# An antibody Fv against a sigma-70 region 4 domain

The binder covers a helix rich in arginine and lysine, the short loop leading into it, and a neighbouring leucine. This surface belongs to an RNA polymerase sigma-70 region 4 domain-containing protein from an Oscillospiraceae bacterium. All structures and binding effects here are computed, and none is measured.

Target sequence: MDKQEQKKQYLSAYLLQEAKIERLKRMIDKNPANEKLYKEYIEKSQKIRTEIEEKISAVDDELLSELLFQKYVFGHTLEQVGYIINYSKRQTERLHRKALEKLIL

Starting Fv: VH: QVQLQQSGPELVKPGASVKMSCKASGYTFTDYDIGWVKQRTGQGLEWIGEILTFDGVAYYNEKFKDKATLTADKSSNTAYMQLSSLTSEDSAVYFCARSLSITLNYLAYWGQGTTVTVSS VL: DIELTQSPASLSASVGETVTITCRASGNVNGFFAWYQQKQGKSPQLLVYKASNLADGVPSRFSGSGSGTQYSLKINSLQPEDFGSYYCQHNYDSSNHTFGGGTKLEIK

Predicted starting complex, target first:
């Protein structure tokens, strides 16, 4: 797996953790006796999200950092990201590759 | 100072291939794109394509995708363009140019050009 | 593909005059637009990027404007060193014909 794909996989964990937190919150409502354990899992998932946000924020270009937030934190397609940041699809694909290059894991 | 030094003139026969170079200095080679532009004598500018130097991914004008091949060598800070199956229509000056910034791919710093002459 | 129609193809003007070169795109390029100058026998030079930003070292007598599909380059108080060819370019979503046809500016 090349470095670009490894970084995409890392960033894609953000929304997975978000879904896991939502499931765990519902499990607390259904099984209150397990609340302490489920809250520990929620905290671990929240930490992972925070670490990903910090890595994206550390990208040394405001536009490239924003692109990664829109794609991986807010779950937009690259076409939607292009509309948001005022770039064509082709330019947004080029910028996405540059953003992943600048991301340091 | 950003500098792009292109290889010298080429005199080639129809049907041959030619590979020209664009050596970069004065900046971090992998942070910027290299674009390529064709100009026939007395004619305008044609965009051939660009290469992202950090990973070698290239984008081509559809007109040139079967004519030109763009590569980059990070170890020597050099971009290359190969032209194949040359015809008289390929006789031109070919420029390389560096992007303005990491994100803006306007062609801000230009090489001096490589003249290719295709003659039978 | 978005095509650029640049006009005029040639232009004669005197030192001190103000000239305007125009470029029309066949589709919206959303300000991803540039102007280049090329003096005879030399490499092109970037004058304007993002429609209206002057590149470093470009005199303030040059200005770019426009949005959407219509863009212009204005040269106030034309100087002898300004003659040459001018090209518009978009880099919005191009795969072909990213440069306009050019305008040859000649001094009367």
């Amino acid at each position: 797996m090349d470095k670009q794909e490894q970084k995409k996989q890392y960033l894609s964990a953000y929304l997975l953790q978000e879904a896991k937190i939502e499931r765990l919150k519902r499990m607390i409502d259904k099984n209150p006796a397990n609340e302490k354990l489920y809250k520990e899992y929620i905290e671990k998932s929240q930490k992972i999200r925070t670490e990903i946000e910090e890595k994206i924020s550390a990208v040394d270009d405001e536009l490239l950092s924003e692109l990664l937030f829109q794609k991986y934190v807010f779950g937009h397609t690259l076409e939607q990201v292009g509309y948001i940041i005022n770039y064509s699809k082709r330019q947004t694909e080029r910028l996405h590759r540059k953003a992943l290059e600048k991301l340091i894991l | 100072q950003v500098q792009l030094q292109q290889s010298g003139p080429e005199l080639v026969k129809p049907g041959a291939s030619v590979k020209m170079s664009c050596k970069a200095s004065g900046y971090t080679f992998t942070d910027y794109d290299i674009g390529w532009v064709k100009q026939r004598t007395g004619q305008g500018l044609e965009w051939i394509g660009e290469i992202l130097t950090f990973d070698g991914v290239a984008y081509y004008n559809e007109k040139f995708k079967d004519k030109a091949t763009l590569t980059a060598d990070k170890s020597s800070n050099t971009a290359y363009m190969q032209l194949s199956s040359l015809t008289s229509e390929d006789s031109a000056v070919y420029f390389c140019a560096r992007s303005l910034s990491i994100t803006l791919n306007y062609l801000a710093y230009w090489g001096q050009g490589t003249t290719v002459t295709v003659s039978s | 593909d978005i095509e650029l129609t640049q006009s005029p193809a040639s232009l004669s003007a005197s030192v001190g005059e103000t000239v305007t070169i125009t470029c029309r795109a066949s589709g919206n390029v959303n300000g991803f637009f540039a102007w280049y100058q090329q003096k005879q026998g030399k490499s092109p030079q970037l004058l304007v990027y993002k429609a209206s930003n002057l590149a470093d070292g470009v005199p303030s007598r040059f200005s770019g404007s426009g949005s959407g599909t219509q863009y212009s380059l204005k040269i106030n108080s034309l100087q002898p060193e300004d003659f040459g060819s001018y090209y518009c370019q978009h880099n919005y979503d191009s795969s072909n014909h990213t440069f306009g046809g050019g305008t040859k500016l000649e001094i009367k």

Numbering is sequential along each chain. Binder residues are marked heavy or light.

At the start, the heavy chain lies along target Arg94, Arg97, Lys98 and Lys102, while the light chain covers the target loop from Asn86 to Ser88 and the adjoining Arg90 and Gln91. Each step edits the working design, the best so far, and is compared with it.

## The two ends of the site

Step 1. Taken together, heavy L104F and light F32W appear binding-neutral in the prediction. In CDR-L1, light Trp32 keeps the phenylalanine's packing on target Asn86 and Tyr87 and adds a hydrogen bond to the Asn86 backbone. Heavy 104, in CDR-H3, only grazes the target with either side chain. Small packing changes elsewhere may offset the new bond, and neither edit is kept.

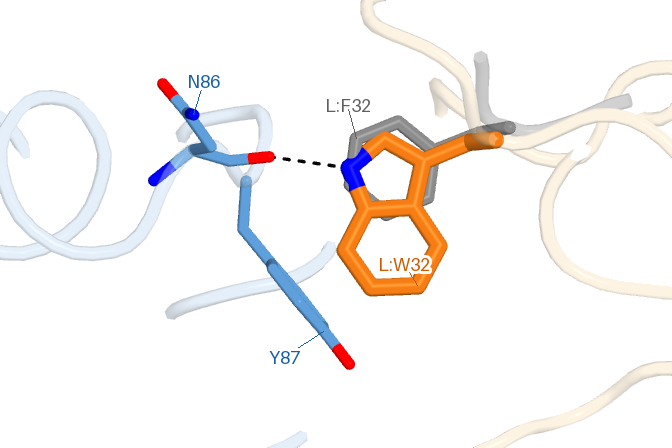
Light F32W, with the old side chain in gray, the new one in orange, and target Asn86 and Tyr87 in blue. Only one of the repeated predictions is pictured each time, with dashes for its possible hydrogen bonds; the description keeps to bonds found in a majority of the models.

Step 2. Heavy I102W yields a tighter predicted binder and enters the working design. In CDR-H3, heavy Ile102 packs on target Lys102 and bonds through its backbone to Lys98. Tryptophan keeps both contacts, spreads across Lys98 and Glu101, and adds a hydrogen bond to the Lys98 backbone. A broad ring with an NH donor seems to suit these long side chains, enough to outweigh a lost salt bridge between heavy Asp31 and target Lys102.

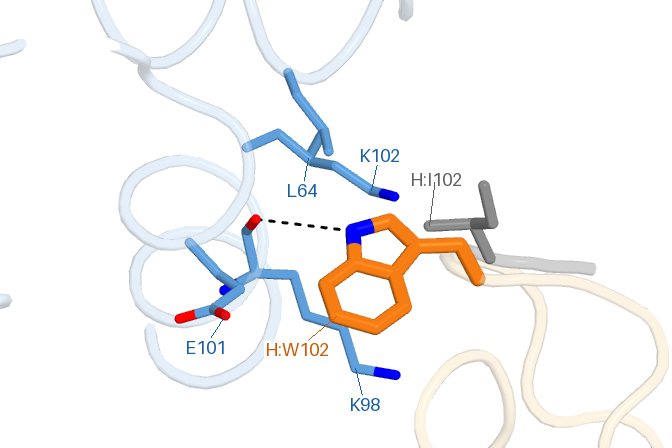
Heavy I102W beside target Leu64, Lys98, Glu101 and Lys102.

## CDR-H2 and the basic helix

Step 3. For heavy Y59V, predicted binding is much lower, and the edit is dropped. Heavy Tyr59 only brushes target Arg94 and Arg97 in the working design, yet the valine variant has no reliable docked structure. Such slight contacts do not explain the loss; the ring may support the surrounding loops.

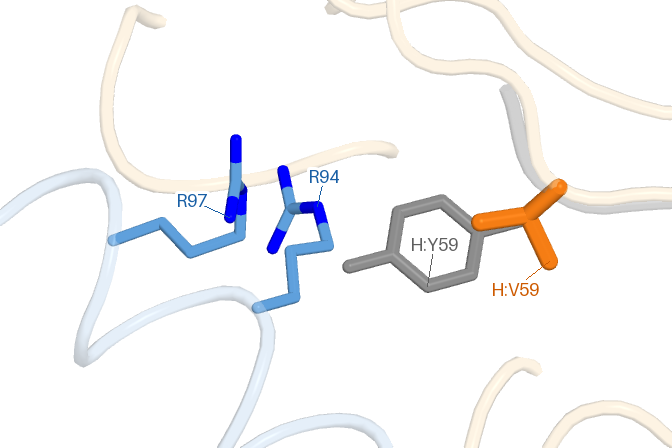
Heavy Y59V, laid onto the earlier design's pose, near target Arg94 and Arg97.

Step 4. Heavy F54N/N105G is expected to bind far worse than the working design and is discarded. Heavy Phe54 packs across target Arg97, Lys98 and Glu101, while heavy Asn105 bonds to Gln91 and rests on Arg94. The edits remove a ring from one patch and a whole side chain from another, and the complex cannot be modelled with confidence. Either could be responsible.

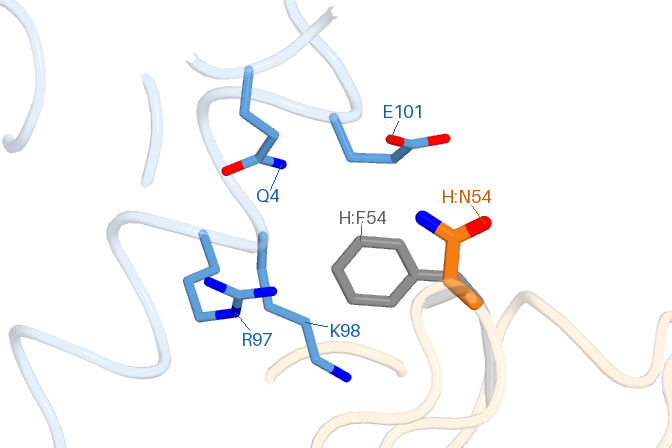
Heavy F54N, laid onto the earlier design's pose, near target Arg97, Lys98 and Glu101.

Step 5. As a set, heavy D31A/L52D/F54I and light N91T strongly disfavor predicted binding and are left behind. Heavy Asp31 has no steady contact by now, but heavy Leu52 packs on target Lys98, heavy Phe54 covers its patch, and the light Asn91 backbone bonds to target Gln91. Again no dependable pose emerges. Losing the ring is a plausible cause, shared with step 4, though neither step isolates it.

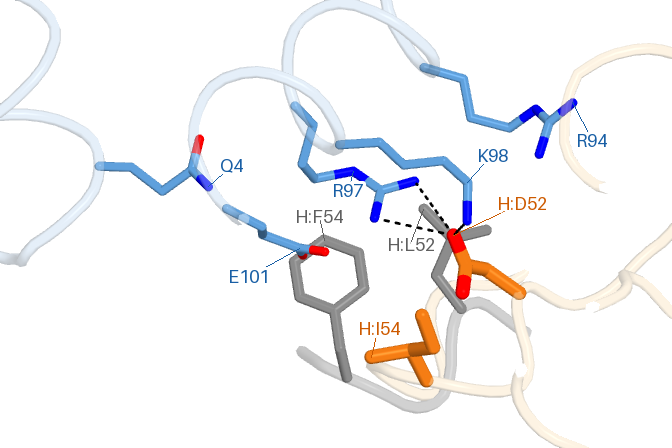
Heavy L52D/F54I near target Arg94, Arg97, Lys98 and Glu101.

## The target loop and the CDR3 contacts

Step 6. Light D93V yields a looser predicted binder, so aspartate stays. Both side chains at this CDR-L3 position make only glancing contact with target Ser88, and light Tyr92 even gains packing on Tyr87. The contacts leave the result unexplained, although removing negative charge near a basic surface could matter.

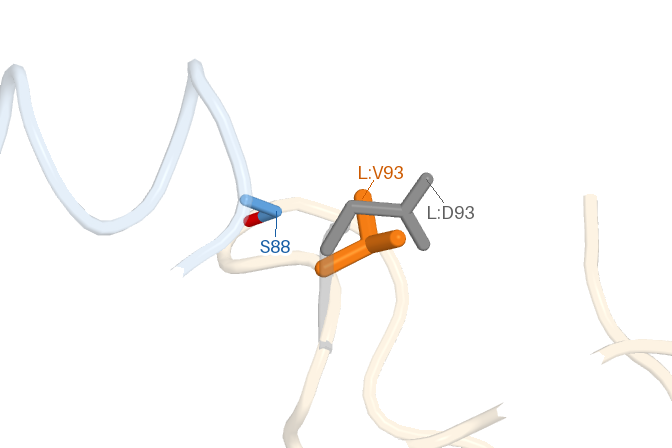
Light D93V beside target Ser88.

Step 7. For heavy N105D with light Y92N, predicted binding is higher, and both are carried forward. Heavy Asp105 retains the bond to target Gln91 and the packing on Arg94, and adds a salt bridge to that arginine with little change in shape. Light Tyr92 rests on target Ser88 and bonds to it through its own backbone; asparagine instead bonds to the backbones of Asn86 and Ser88 and packs on Tyr87. Light Asn30 loses its bond to target Asn86. Both edits make chemical sense, but their shares of the gain are unknown.

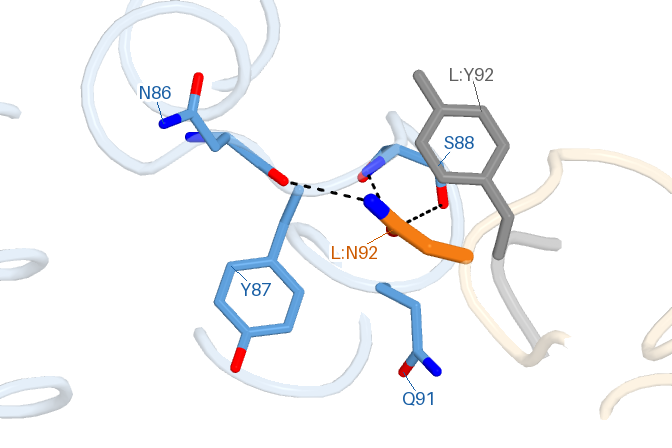
Light Y92N beside target Asn86, Tyr87, Ser88 and Gln91.

Step 8. The reversion heavy W102I likely binds worse than the working design, according to the model. Isoleucine gives up the packing on target Lys98 and Glu101 and the extra bond to the Lys98 backbone. The salt bridge from heavy Asp31 to target Lys102 returns but apparently cannot compensate. This agrees with step 2, and tryptophan stays.

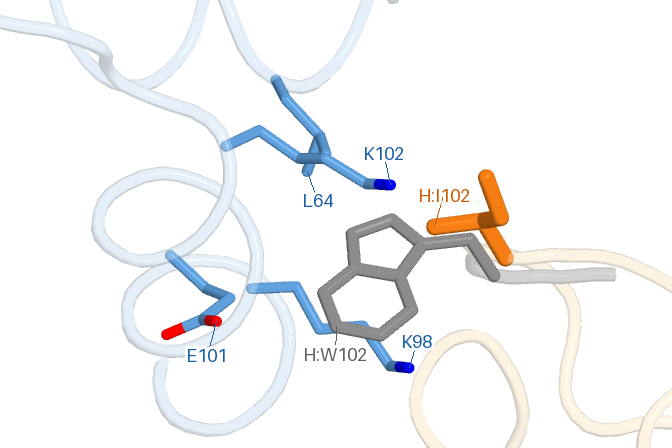
Heavy W102I beside target Leu64, Lys98, Glu101 and Lys102.

## Around target Arg90 and Arg94

Step 9. Together, heavy D33E and light F32Y/N96I/H97F strongly disfavor predicted binding, and none is kept. Heavy Glu33 preserves the aspartate's salt bridges to target Arg94 and Lys98. Light Tyr32 adds hydrogen bonds to target Asn86 and Tyr87, light Phe97 gains packing on Arg90, and light 96 remains peripheral. However, heavy Leu52 and Tyr59 lose packing on the helix, and heavy Trp102 loses its bond to the Lys98 backbone. The bulkier residues may shift the binder enough to spoil these contacts.

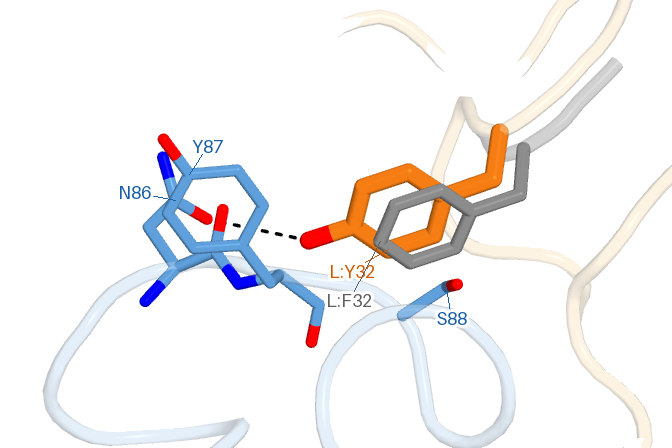
Light F32Y beside target Asn86, Tyr87 and Ser88, with the old binder laid onto the new pose.

Step 10. Heavy L104M/D105P yields a much looser predicted binder and is set aside. Heavy 104 skims target Arg94 as either leucine or methionine. Heavy Pro105, however, loses the aspartate's salt bridge and packing with Arg94 and its bond to Gln91. Proline is the likelier cause, since it removes the charge and constrains the backbone, although it is not tested alone.

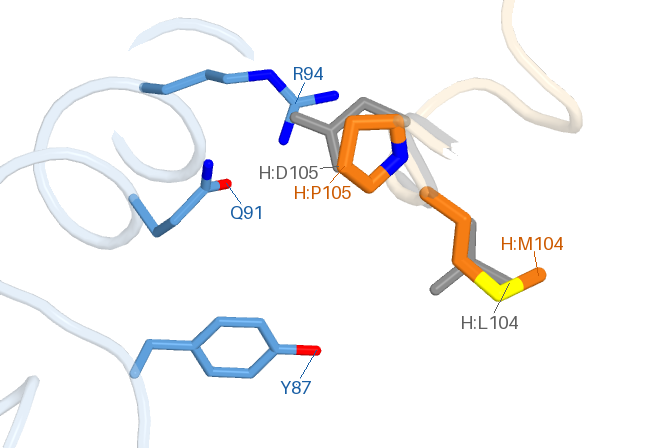
Heavy L104M/D105P near target Tyr87, Gln91 and Arg94.

Step 11. For heavy V57T with light S94D/N96Q/H97S, predicted binding is higher, and all four join the working design. In CDR-H2, heavy Thr57 keeps valine's packing on target Arg97 and adds a hydrogen bond to it. Light Asp94 bonds to the target Lys89 backbone, where serine has only faint contacts nearby. Light 96 and 97 stay marginal near target Arg90, while the light Asn91 backbone gains a bond to it. Better polar pairing probably helps, but no single edit can take the credit.

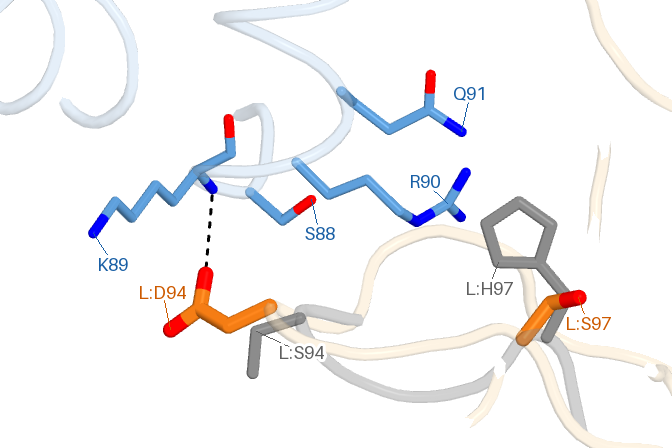
Light S94D/H97S near target Ser88, Lys89, Arg90 and Gln91.

Step 12. Heavy Y106F with light S95P is predicted to roughly equal the working design, which stays unchanged. Heavy 106 has no lasting target contact with either ring. Light Ser95 grazes target Arg90, whereas proline bonds to it through the backbone. Neighbouring CDR-L3 bonds rearrange, and heavy Glu50 loses its salt bridge to target Arg94, so gains and losses may cancel.

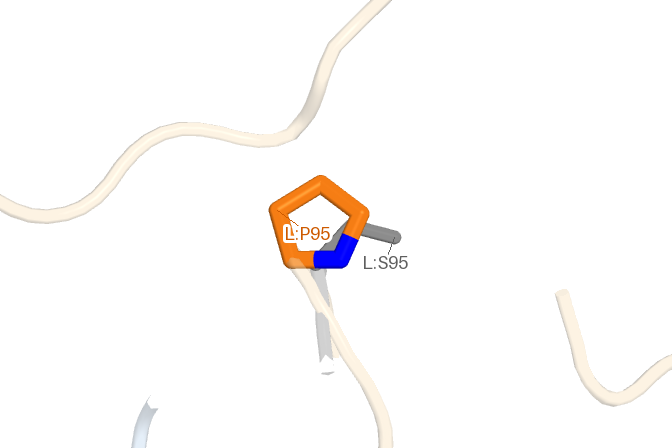
Light S95P, with no target residue close enough to be drawn.

Step 13. Taken on its own, light S95P also appears binding-neutral in the prediction and is not adopted. The same bond to target Arg90 forms and the same salt bridge disappears. The rearrangement therefore traces to the proline, and heavy Y106F seems to contribute little.

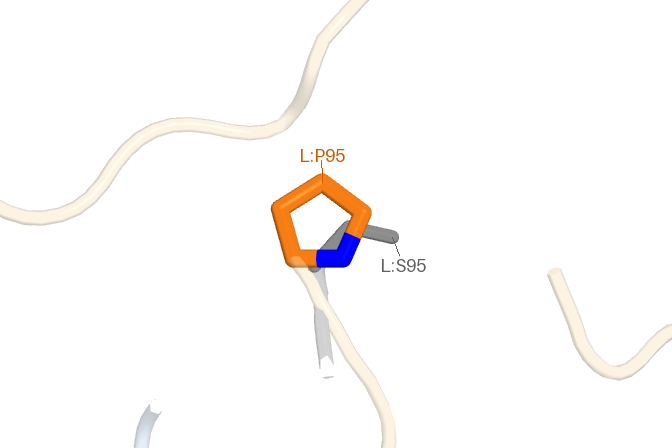
Light S95P in close-up, with no target residue near enough to show.

## Across target Tyr87 and Lys98

Step 14. Heavy L104D with light F32D yields a predicted binder equivalent to the working design, and neither is retained. Light Asp32 gives up the ring's packing on target Asn86 and Tyr87, and heavy 104 still hardly reaches Arg94. Heavy Thr103 trades packing on target Leu64 and Leu95 for a bond to Asp61. Added negative charge may compensate for the lost packing.

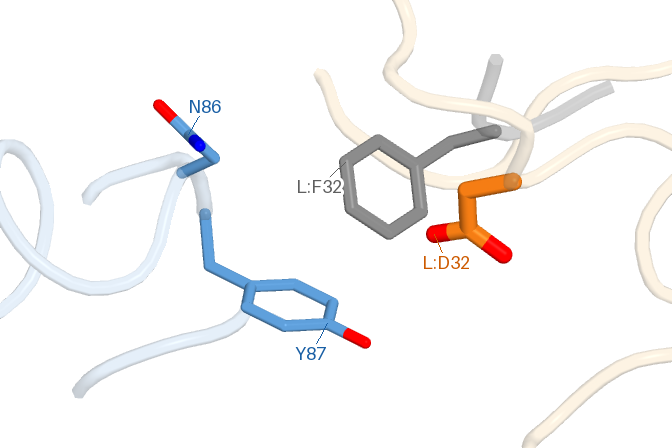
Light F32D beside target Asn86 and Tyr87.

Step 15. For heavy Y59M/W102F with light F32Y/N91W, predicted binding is far lower, and the set is dropped. Heavy Met59 keeps packing on target Arg94 but loses tyrosine's contact with Arg90 and its bond to the Arg94 backbone. Heavy Phe102 packs broadly but lacks tryptophan's donor for the Lys98 backbone. Light Tyr32 packs only on target Tyr87, and light Trp91 loses the backbone bonds to Arg90 and Gln91. The missing hydrogen bonds may jointly explain the fall.

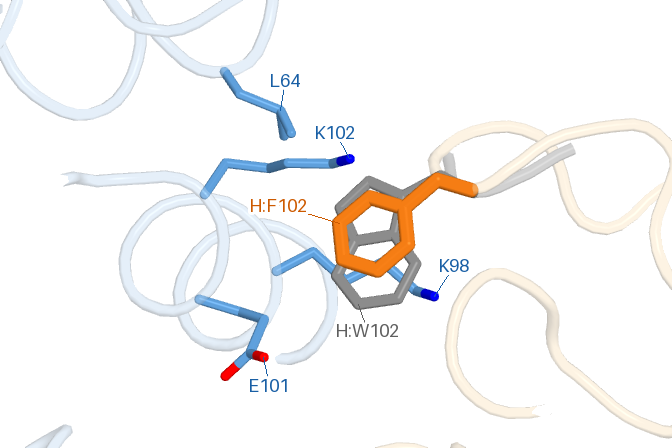
Heavy W102F beside target Leu64, Lys98, Glu101 and Lys102.

## The whole interface

The best design comes from step 11 and carries heavy V57T/I102W/N105D and light Y92N/S94D/N96Q/H97S. Its predicted binding is far better than that of the starting Fv, and its interface is modelled with confidence.

Final Fv: VH: QVQLQQSGPELVKPGASVKMSCKASGYTFTDYDIGWVKQRTGQGLEWIGEILTFDGTAYYNEKFKDKATLTADKSSNTAYMQLSSLTSEDSAVYFCARSLSWTLDYLAYWGQGTTVTVSS VL: DIELTQSPASLSASVGETVTITCRASGNVNGFFAWYQQKQGKSPQLLVYKASNLADGVPSRFSGSGSGTQYSLKINSLQPEDFGSYYCQHNNDDSQSTFGGGTKLEIK

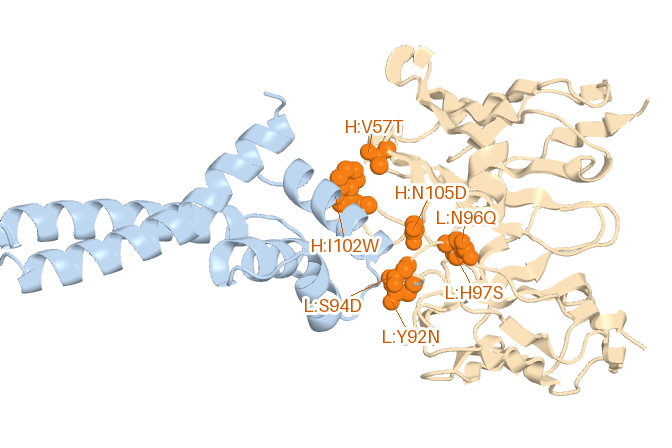
The final complex, with the target in pale blue, the binder in pale orange, and side chains that differ from the start as orange spheres.

The predictions favor acids facing the basic helix: heavy Asp33 at target Arg94 and Lys98, heavy Glu50 and Asp105 at Arg90 and Arg94, and heavy Asp55 at Arg97, assisted by heavy Thr57. They also favor rings lying across the long target side chains. Heavy Trp102 has the clearest support, heavy Tyr59 resists shortening to valine, and both variants lacking heavy Phe54 fare badly.

Along target Asn86 to Gln91, the preferred designs have compact polar residues at light 91 to 94, bonding largely through or to backbone atoms. Heavy 104 and 106 and light 32 and 95 accept some changes without predicted gain. The predictions argue against valine at light 93, isoleucine at heavy 102 and, less directly, glycine or proline at heavy 105. They also warn against adding bulk at the expense of the hydrogen bonds along the helix.